# Side-chain swaps in a minibinder against a bacterial ABM domain-containing protein

The binder covers a surface of this bacterial ABM domain-containing protein where helices meet a β-sheet. One helix presents alanines among glutamates, a strand offers backbone for hydrogen bonding, and between them lies a patch of mostly nonpolar side chains.

Target sequence: MSTVKSAERHIICEVRGQAAHRARVEELLLELVGPARAEAGCLYYDLYQQSDEPDTFYIVDGWASAEAVAEHAEHPNVTKVVERLLPLLEVPLKVTTSNRVSDPA

Starting binder, 73 residues long: SMFILFAEKPTDEAVEEFRRELRDLVEYIRRERVKGPRIVVLLGHSDPRILEKVKKVADEYRPEVPISERFII

This is the structural model for those sequences.
């Protein structure tokens, strides 16, 4: 018997920093990871750097519900990091939402 | 809080869809006489041109209901 978690929200965020600011962008994004993982609705929250384009980062994260996503978006740490991050980007942030189609691990 | 997700492509078409969604939500607030309403727009994009348009749409309703914008990151 397979159970689909229709309430879950899974997100991929692409962050493309300006080359001159790569280290600062990475530092800022890392500040999100610990606090996000500590949120009650967080299923996972992981930061990746693209292998071939080191100025590009991906956050791959999952939340138990739409409410959990909203609580995360309003988190003071997220607001603080976003304010500092946006001026350092090469292109605007891009967020893709998705649904889990495989069984849970 | 009541939430509107703006995570589709950062296009003029998406702004117009947001306008319709916001209008419908404010009409709901009026019809149901929602107490202490607050709307949060969840942003999946940071394109400055599109964000300014979203802000202008939201500004049409701010005298009536508090509206804030937050990024999904």
């Amino acid at each position: 018997m397979s159970t689909v978690k229709s309430a879950e929200r899974h997100i991929i965020c692409e962050v493309r920093g300006q080359a001159a600011h790569r280290a600062r962008v990475e530092e800022l994004l890392l500040e999100l990871v610990g606090p996000a993982r500590a949120e009650a609705g967080c299923l996972y929250y992981d930061l990746y750097q693209q292998s071939d384009e080191p100025d590009t980062f991906y956050i791959v994260d999952g939340w138990a519900s739409a409410e959990a996503v909203a609580e995360h978006a309003e988190h003071p740490n997220v607001t603080k990091v976003v304010e500092r991050l946006l001026p350092l980007l090469e292109v605007p942030l891009k967020v893709t939402t998705s649904n889990r189609v495989s069984d849970p691990a | 809080s009541m939430f509107i997700l703006f995570a589709e492509k950062p296009t003029d078409e998406a702004v117009e869809e947001f306008r319709r969604e916001l209008r419908d939500l404010v009409e709901y607030i009026r019809r149901e006489r929602v107490k202490g309403p607050r709307i949060v727009v969840l942003l999946g994009h940071s394109d400055p041109r599109i964000l300014e348009k979203v802000k202008k749409v939201a500004d049409e309703y701010r005298p009536e209901v508090p509206i804030s914008e937050r990024f999904i990151i």

All structures and outcomes here are computed predictions, and real binding may differ. Each variant is made from the running best, initially the starting binder, and compared with it.

## D47M and I72E

Binder loop residue D47 rests against target P92, while binder I72 only grazes target I11, C13, V69 and V95. If the binder is given D47M and I72E, it is predicted to bind far worse. No reliable complex emerges, and both swaps are dropped. A charge among nonpolar neighbours may be costly at position 72, but the two effects cannot be separated.

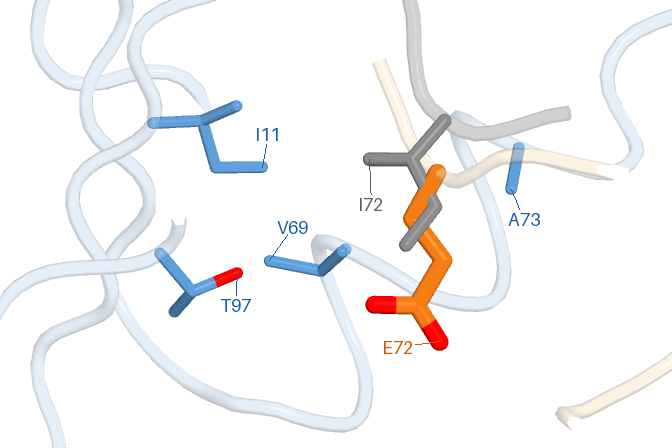
The I72E swap, with the old side chain gray, the new one orange, and target I11, V69, A73 and T97 blue. Throughout, dashed lines are the polar contacts of just the one model drawn; the text follows the consensus of the predictions, so the two can differ.

## V40W

V40, on the binder's second strand, lies against target E74. The V40W variant's predicted affinity is lower than that of the running best, so valine stays. The binder's placement becomes uncertain, perhaps because tryptophan is too bulky to fit against the target helix.

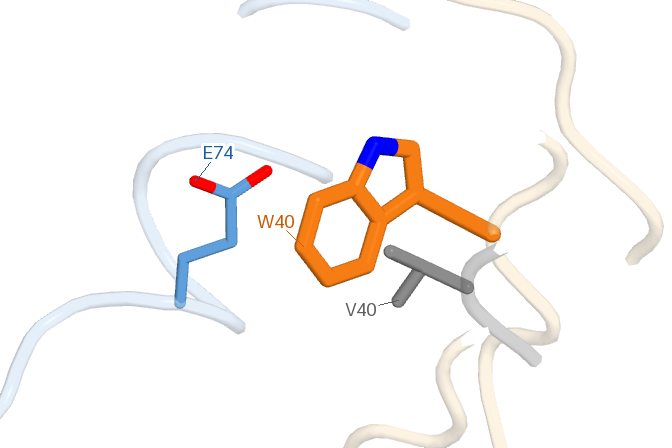
V40W beside target E74.

## F71Y

F71, on the binder's third strand, touches target V82 and L86. Following F71Y, predicted affinity is roughly maintained. Tyrosine meets the same partners, suggesting that the shared ring does the work, although binder S46 stops nestling against target L93. The swap is not kept.

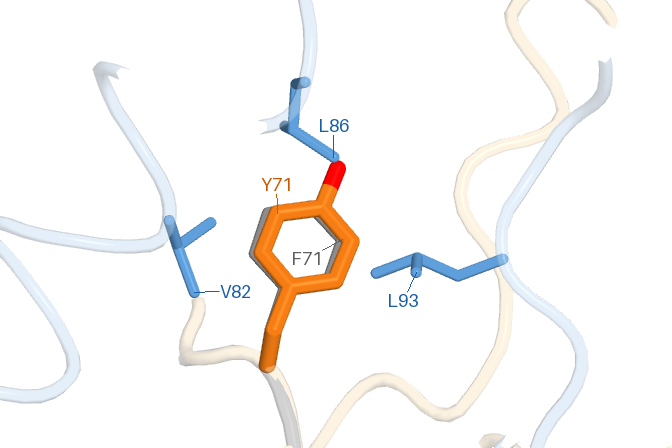
F71Y with target V82, L86 and L93.

## D47Y

Binder D47 holds a charged group near the nonpolar ring of target P92. D47Y is worth a look, because it is predicted to improve binding greatly, and it becomes the running best.

Tyrosine still touches P92. Aromatic rings often stack well on proline, which plausibly explains the gain. Contacts also shift on the binder's first strand: M2 gains target E67 and A70, and I4 gains target A66, while F3 leaves A70.

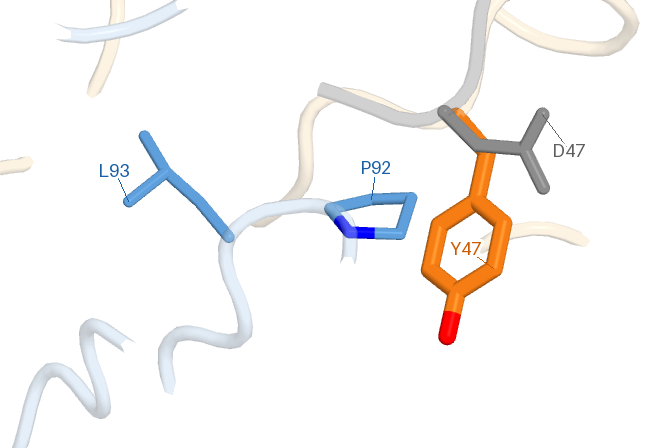
D47Y next to target P92 and L93.

## I73S

The binder's C-terminal I73 nests among target C13, L32, I59 and L93, and its backbone hydrogen-bonds to target Y45 and H72. Given I73S, the binder is expected to bind far worse. It can no longer be placed with confidence, and isoleucine stays. Small, polar serine presumably leaves this greasy pocket underfilled.

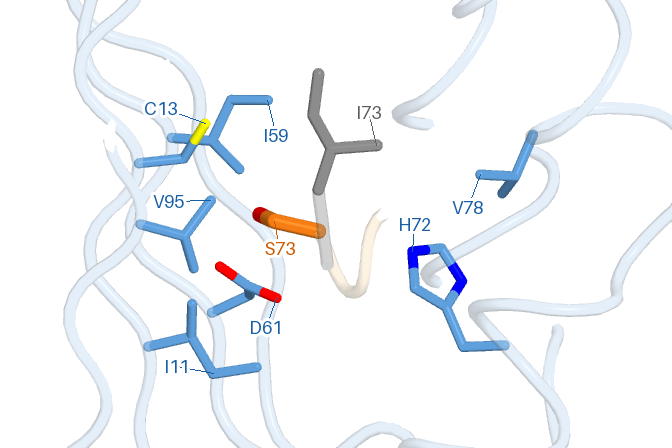
I73S amid target residues including C13, I59 and H72.

## L42I

L42, on the binder's second strand, covers target V69 and A70. The L42I variant's modelled affinity is lower, so leucine stays. Isoleucine keeps both partners, but binder I72 gains target V69, H72 and A73, while binder I73 loses target L93. Branching nearer the backbone may nudge the binder's tail into a poorer fit.

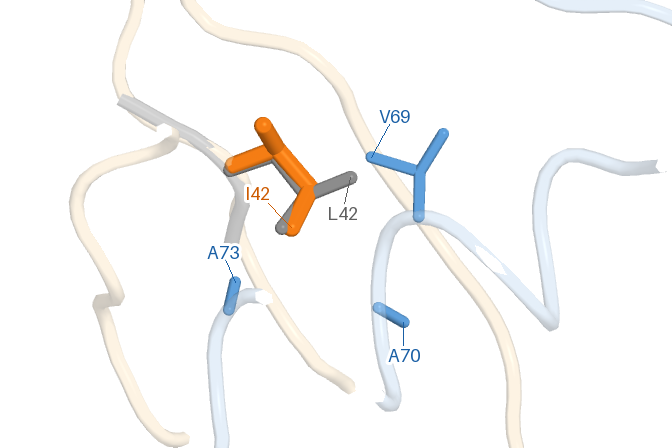
L42I facing target V69, A70 and A73.

## I72V and I73Q

In the running best, binder I72 contacts target I11 and V95, and I73 occupies its nonpolar pocket. Following I72V and I73Q, predicted affinity decreases sharply, with no dependable bound structure. Neither is kept. A polar amide in the pocket is a plausible cause, echoing I73S, though shortening residue 72 may contribute.

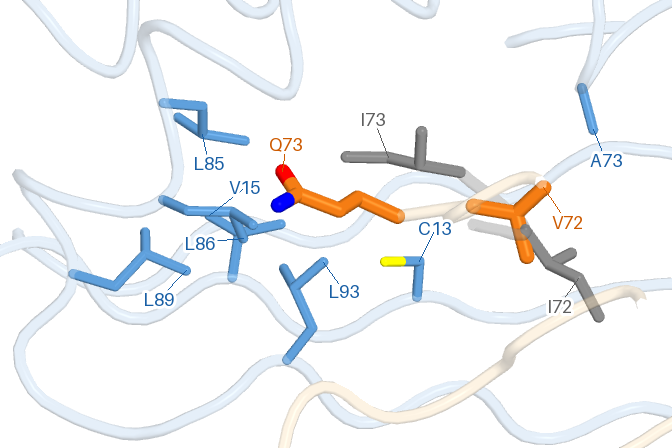
I72V and I73Q overlaid on the earlier design's pose, near target residues including C13, V15, A73 and L93.

## E8A and R70K

Binder loop residue E8 touches and hydrogen-bonds to target T97, while R70, on the binder's third strand, lies along target A73 and E74. Together, E8A and R70K hardly move predicted binding, and the running best stands. Lysine keeps arginine's partners and charge, whereas alanine makes no lasting contact. The T97 bond therefore looks dispensable, unless lysine offsets its loss.

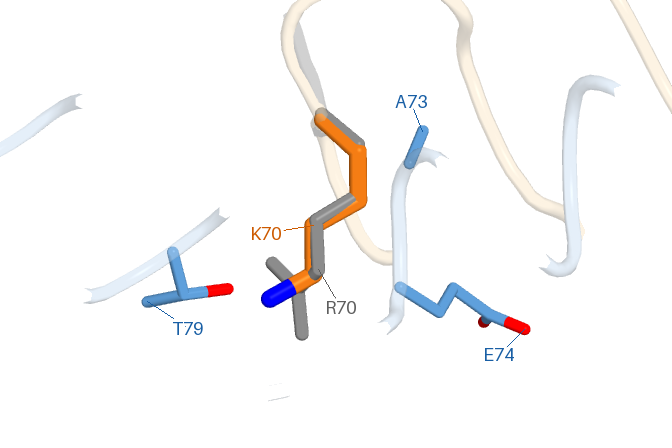
R70K with target A73, E74 and T79.

## L42D

Binder L42 sits on the nonpolar side chains of target V69 and A70. If given L42D, the binder is predicted to bind far worse. No trustworthy pose results, and the swap is discarded. Aspartate would probably have to shed water here with no positive partner to compensate.

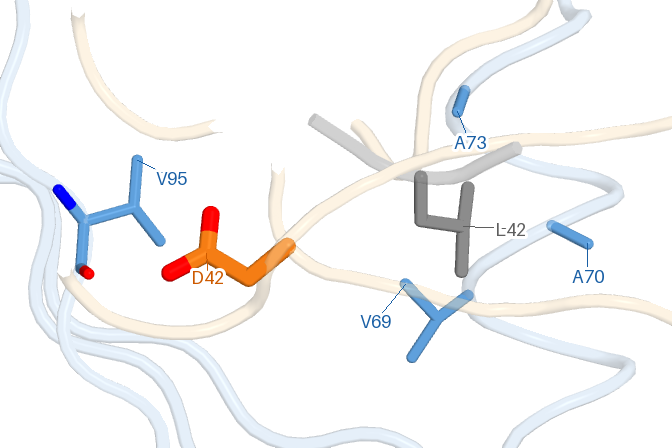
L42D overlaid on the earlier design's pose, with target V69, A70, A73 and V95.

## E8T and S46M

Binder E8 bonds to target T97, and binder loop residue S46 leans on target L93 and hydrogen-bonds to its backbone. With E8T and S46M, computed affinity is far lower, so neither is carried forward.

Threonine only brushes target V95 and T97. Methionine reaches target L86, P92 and L93 but lacks serine's hydrogen bond. Elsewhere, binder F6 and I72 gain contacts while I4, V40 and F71 lose some. The interface may be settling less favorably, and either swap could be responsible.

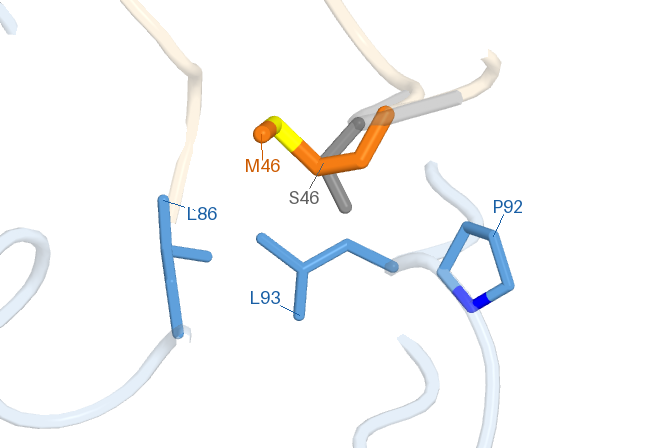
S46M beside target L86, P92 and L93.

## E8D

Binder E8 reaches target T97 with a side chain one carbon longer than aspartate's. Following E8D, predicted affinity decreases greatly, and glutamate stays.

Aspartate merely skims target V95, T96 and T97, and the first-strand contact shifts seen with D47Y are reversed. The missing hydrogen bond is an incomplete explanation, since the variant containing E8A tolerates that loss. A charge held closer to the backbone may instead disturb how the loop and adjoining strand sit.

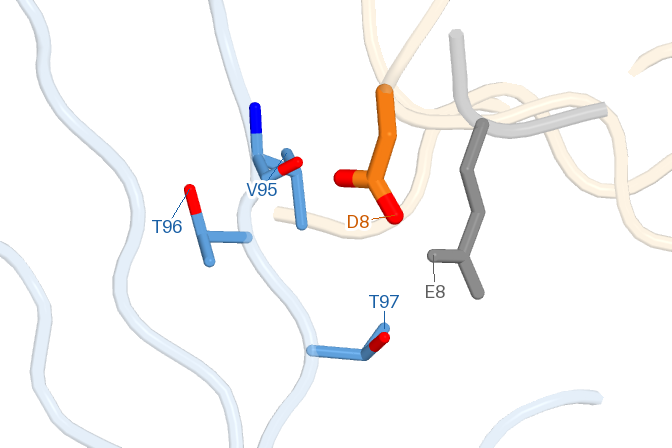
E8D near target V95, T96 and T97.

## I4V and R70K

I4, on the binder's first strand, touches target A66, E67 and A70, and binder R70 meets target A73 and E74. The pairing of I4V and R70K is worth a look, because it is predicted to improve binding. Both join Y47 in the new running best.

Each new residue keeps its predecessor's partners. Binder F6 gains target R9, while binder I73 loses target C13 and L93. Smaller side chains may seat more comfortably against the helix, but the contacts offer no clear explanation, and neither swap can be credited alone.

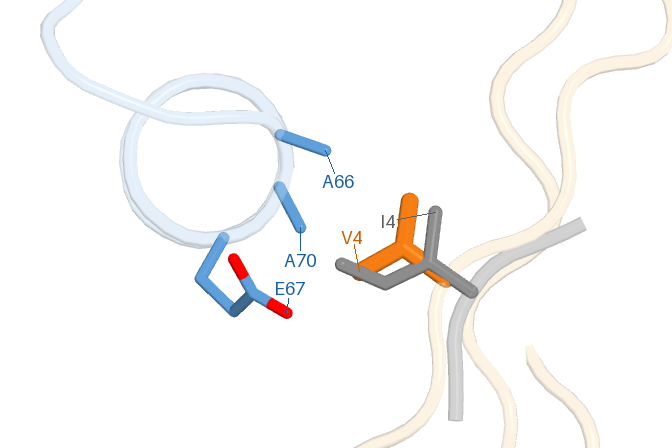
I4V facing target A66, E67 and A70.

## M2L and Y47G

Binder M2 spans target E67 and A70, and binder Y47 rests on target P92. Given M2L and Y47G, the binder is predicted to bind worse, so both are dropped. Leucine retains only E67, and glycine scarcely reaches P92. This fits a useful role for the tyrosine ring, though either loss could matter.

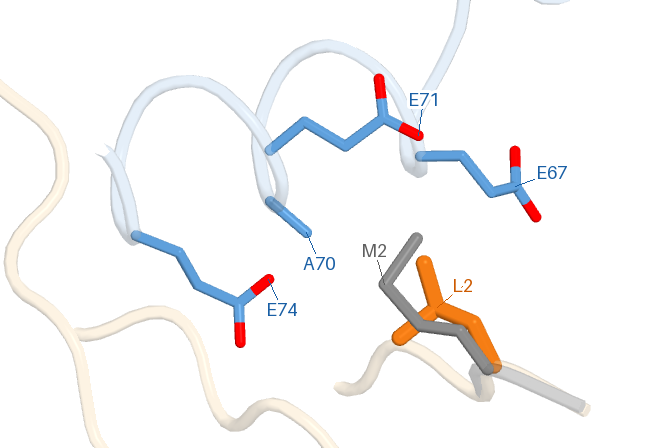
M2L with target E67, A70, E71 and E74.

## I73V

Binder I73 now contacts target L32 and I59, with its backbone bonded to target Y45 and H72. The I73V variant's predicted affinity is about the same, and the running best is unchanged. Valine preserves those bonds and the L32 contact, trading I59 for target V82. The pocket seems to accept a slightly smaller residue that remains nonpolar.

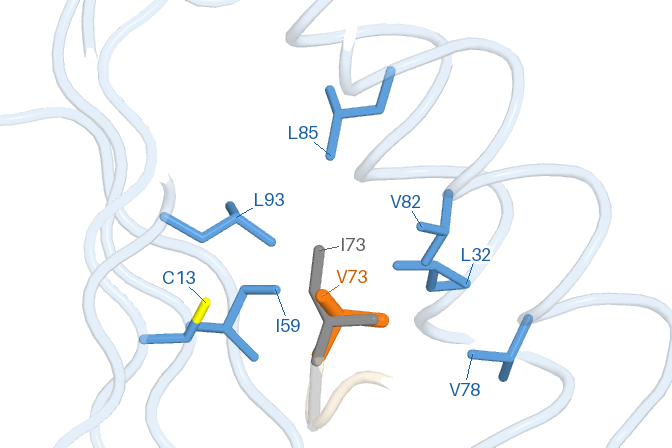
I73V among target residues including L32, I59 and V82.

## H45F

Binder loop residue H45 makes only glancing contact with target L93. Following H45F, expected affinity decreases, so histidine stays. Phenylalanine touches L93 just as lightly, and the contacts do not explain the decline.

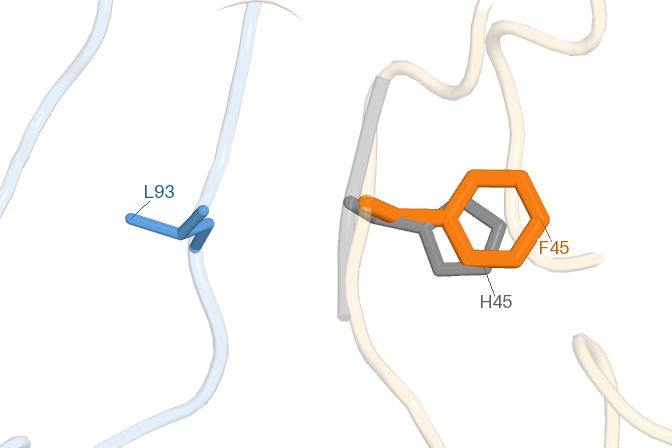
H45F near target L93.

## V40T

In the running best, binder V40 lies against target A70. V40T leaves predicted binding essentially unmoved and is not adopted. Threonine, similar in shape, keeps A70 and also touches and hydrogen-bonds to target E74. The new bond may only repay the cost of taking its hydroxyl out of water.

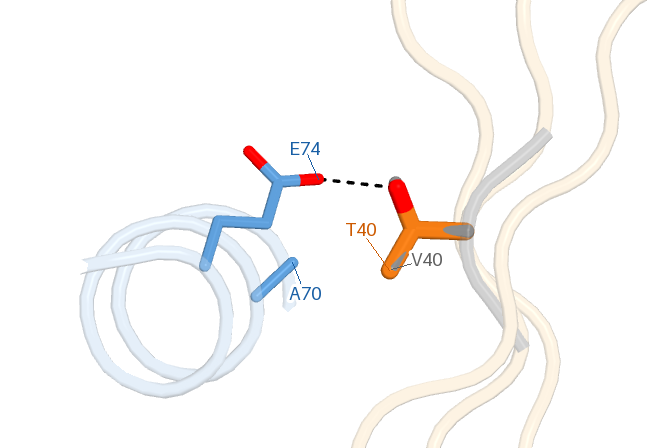
V40T beside target A70 and E74.

## The resulting design

The overall best carries I4V, D47Y and R70K. It is predicted to bind far better than the starting binder, and its interface is modelled with confidence.

Final sequence: SMFVLFAEKPTDEAVEEFRRELRDLVEYIRRERVKGPRIVVLLGHSYPRILEKVKKVADEYRPEVPISEKFII

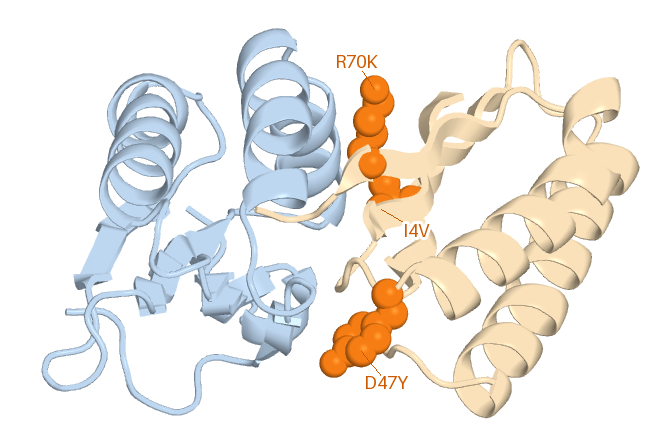
The whole final complex, with the target pale blue, the binder pale orange, and the side chains changed by I4V, D47Y and R70K as orange spheres.

## What this target wants from a binder

The predictions favor a nonpolar anchor at binder position 73, isoleucine or valine, with its backbone bonded to target Y45 and H72. Beside it, binder I72 covers target I11 and V95, and either phenylalanine or tyrosine at 71 suits target V82 and L86. The clearest gain comes from tyrosine at binder position 47, against target P92. In the same loop, binder G44 and S46 hydrogen-bond to the backbone of target V95 and L93, respectively.

Along the target helix bearing A70, the predictions favor leucine at binder position 42, compact valine or threonine at 40, and V4 together with K70. Binder M2 and F6 extend this face, and binder R38 forms a salt bridge with target E74. At binder position 8, glutamate serves, and alanine is tolerated alongside K70.

The predictions argue against serine at binder position 73, aspartate at 8 or 42, isoleucine at 42, tryptophan at 40 and phenylalanine at 45. Glutamate at 72, glutamine at 73, methionine at 46 and glycine at 47 are also suspect, though each appears only with a second swap. Overall, matching each site's shape and polarity seems to matter more than adding contacts.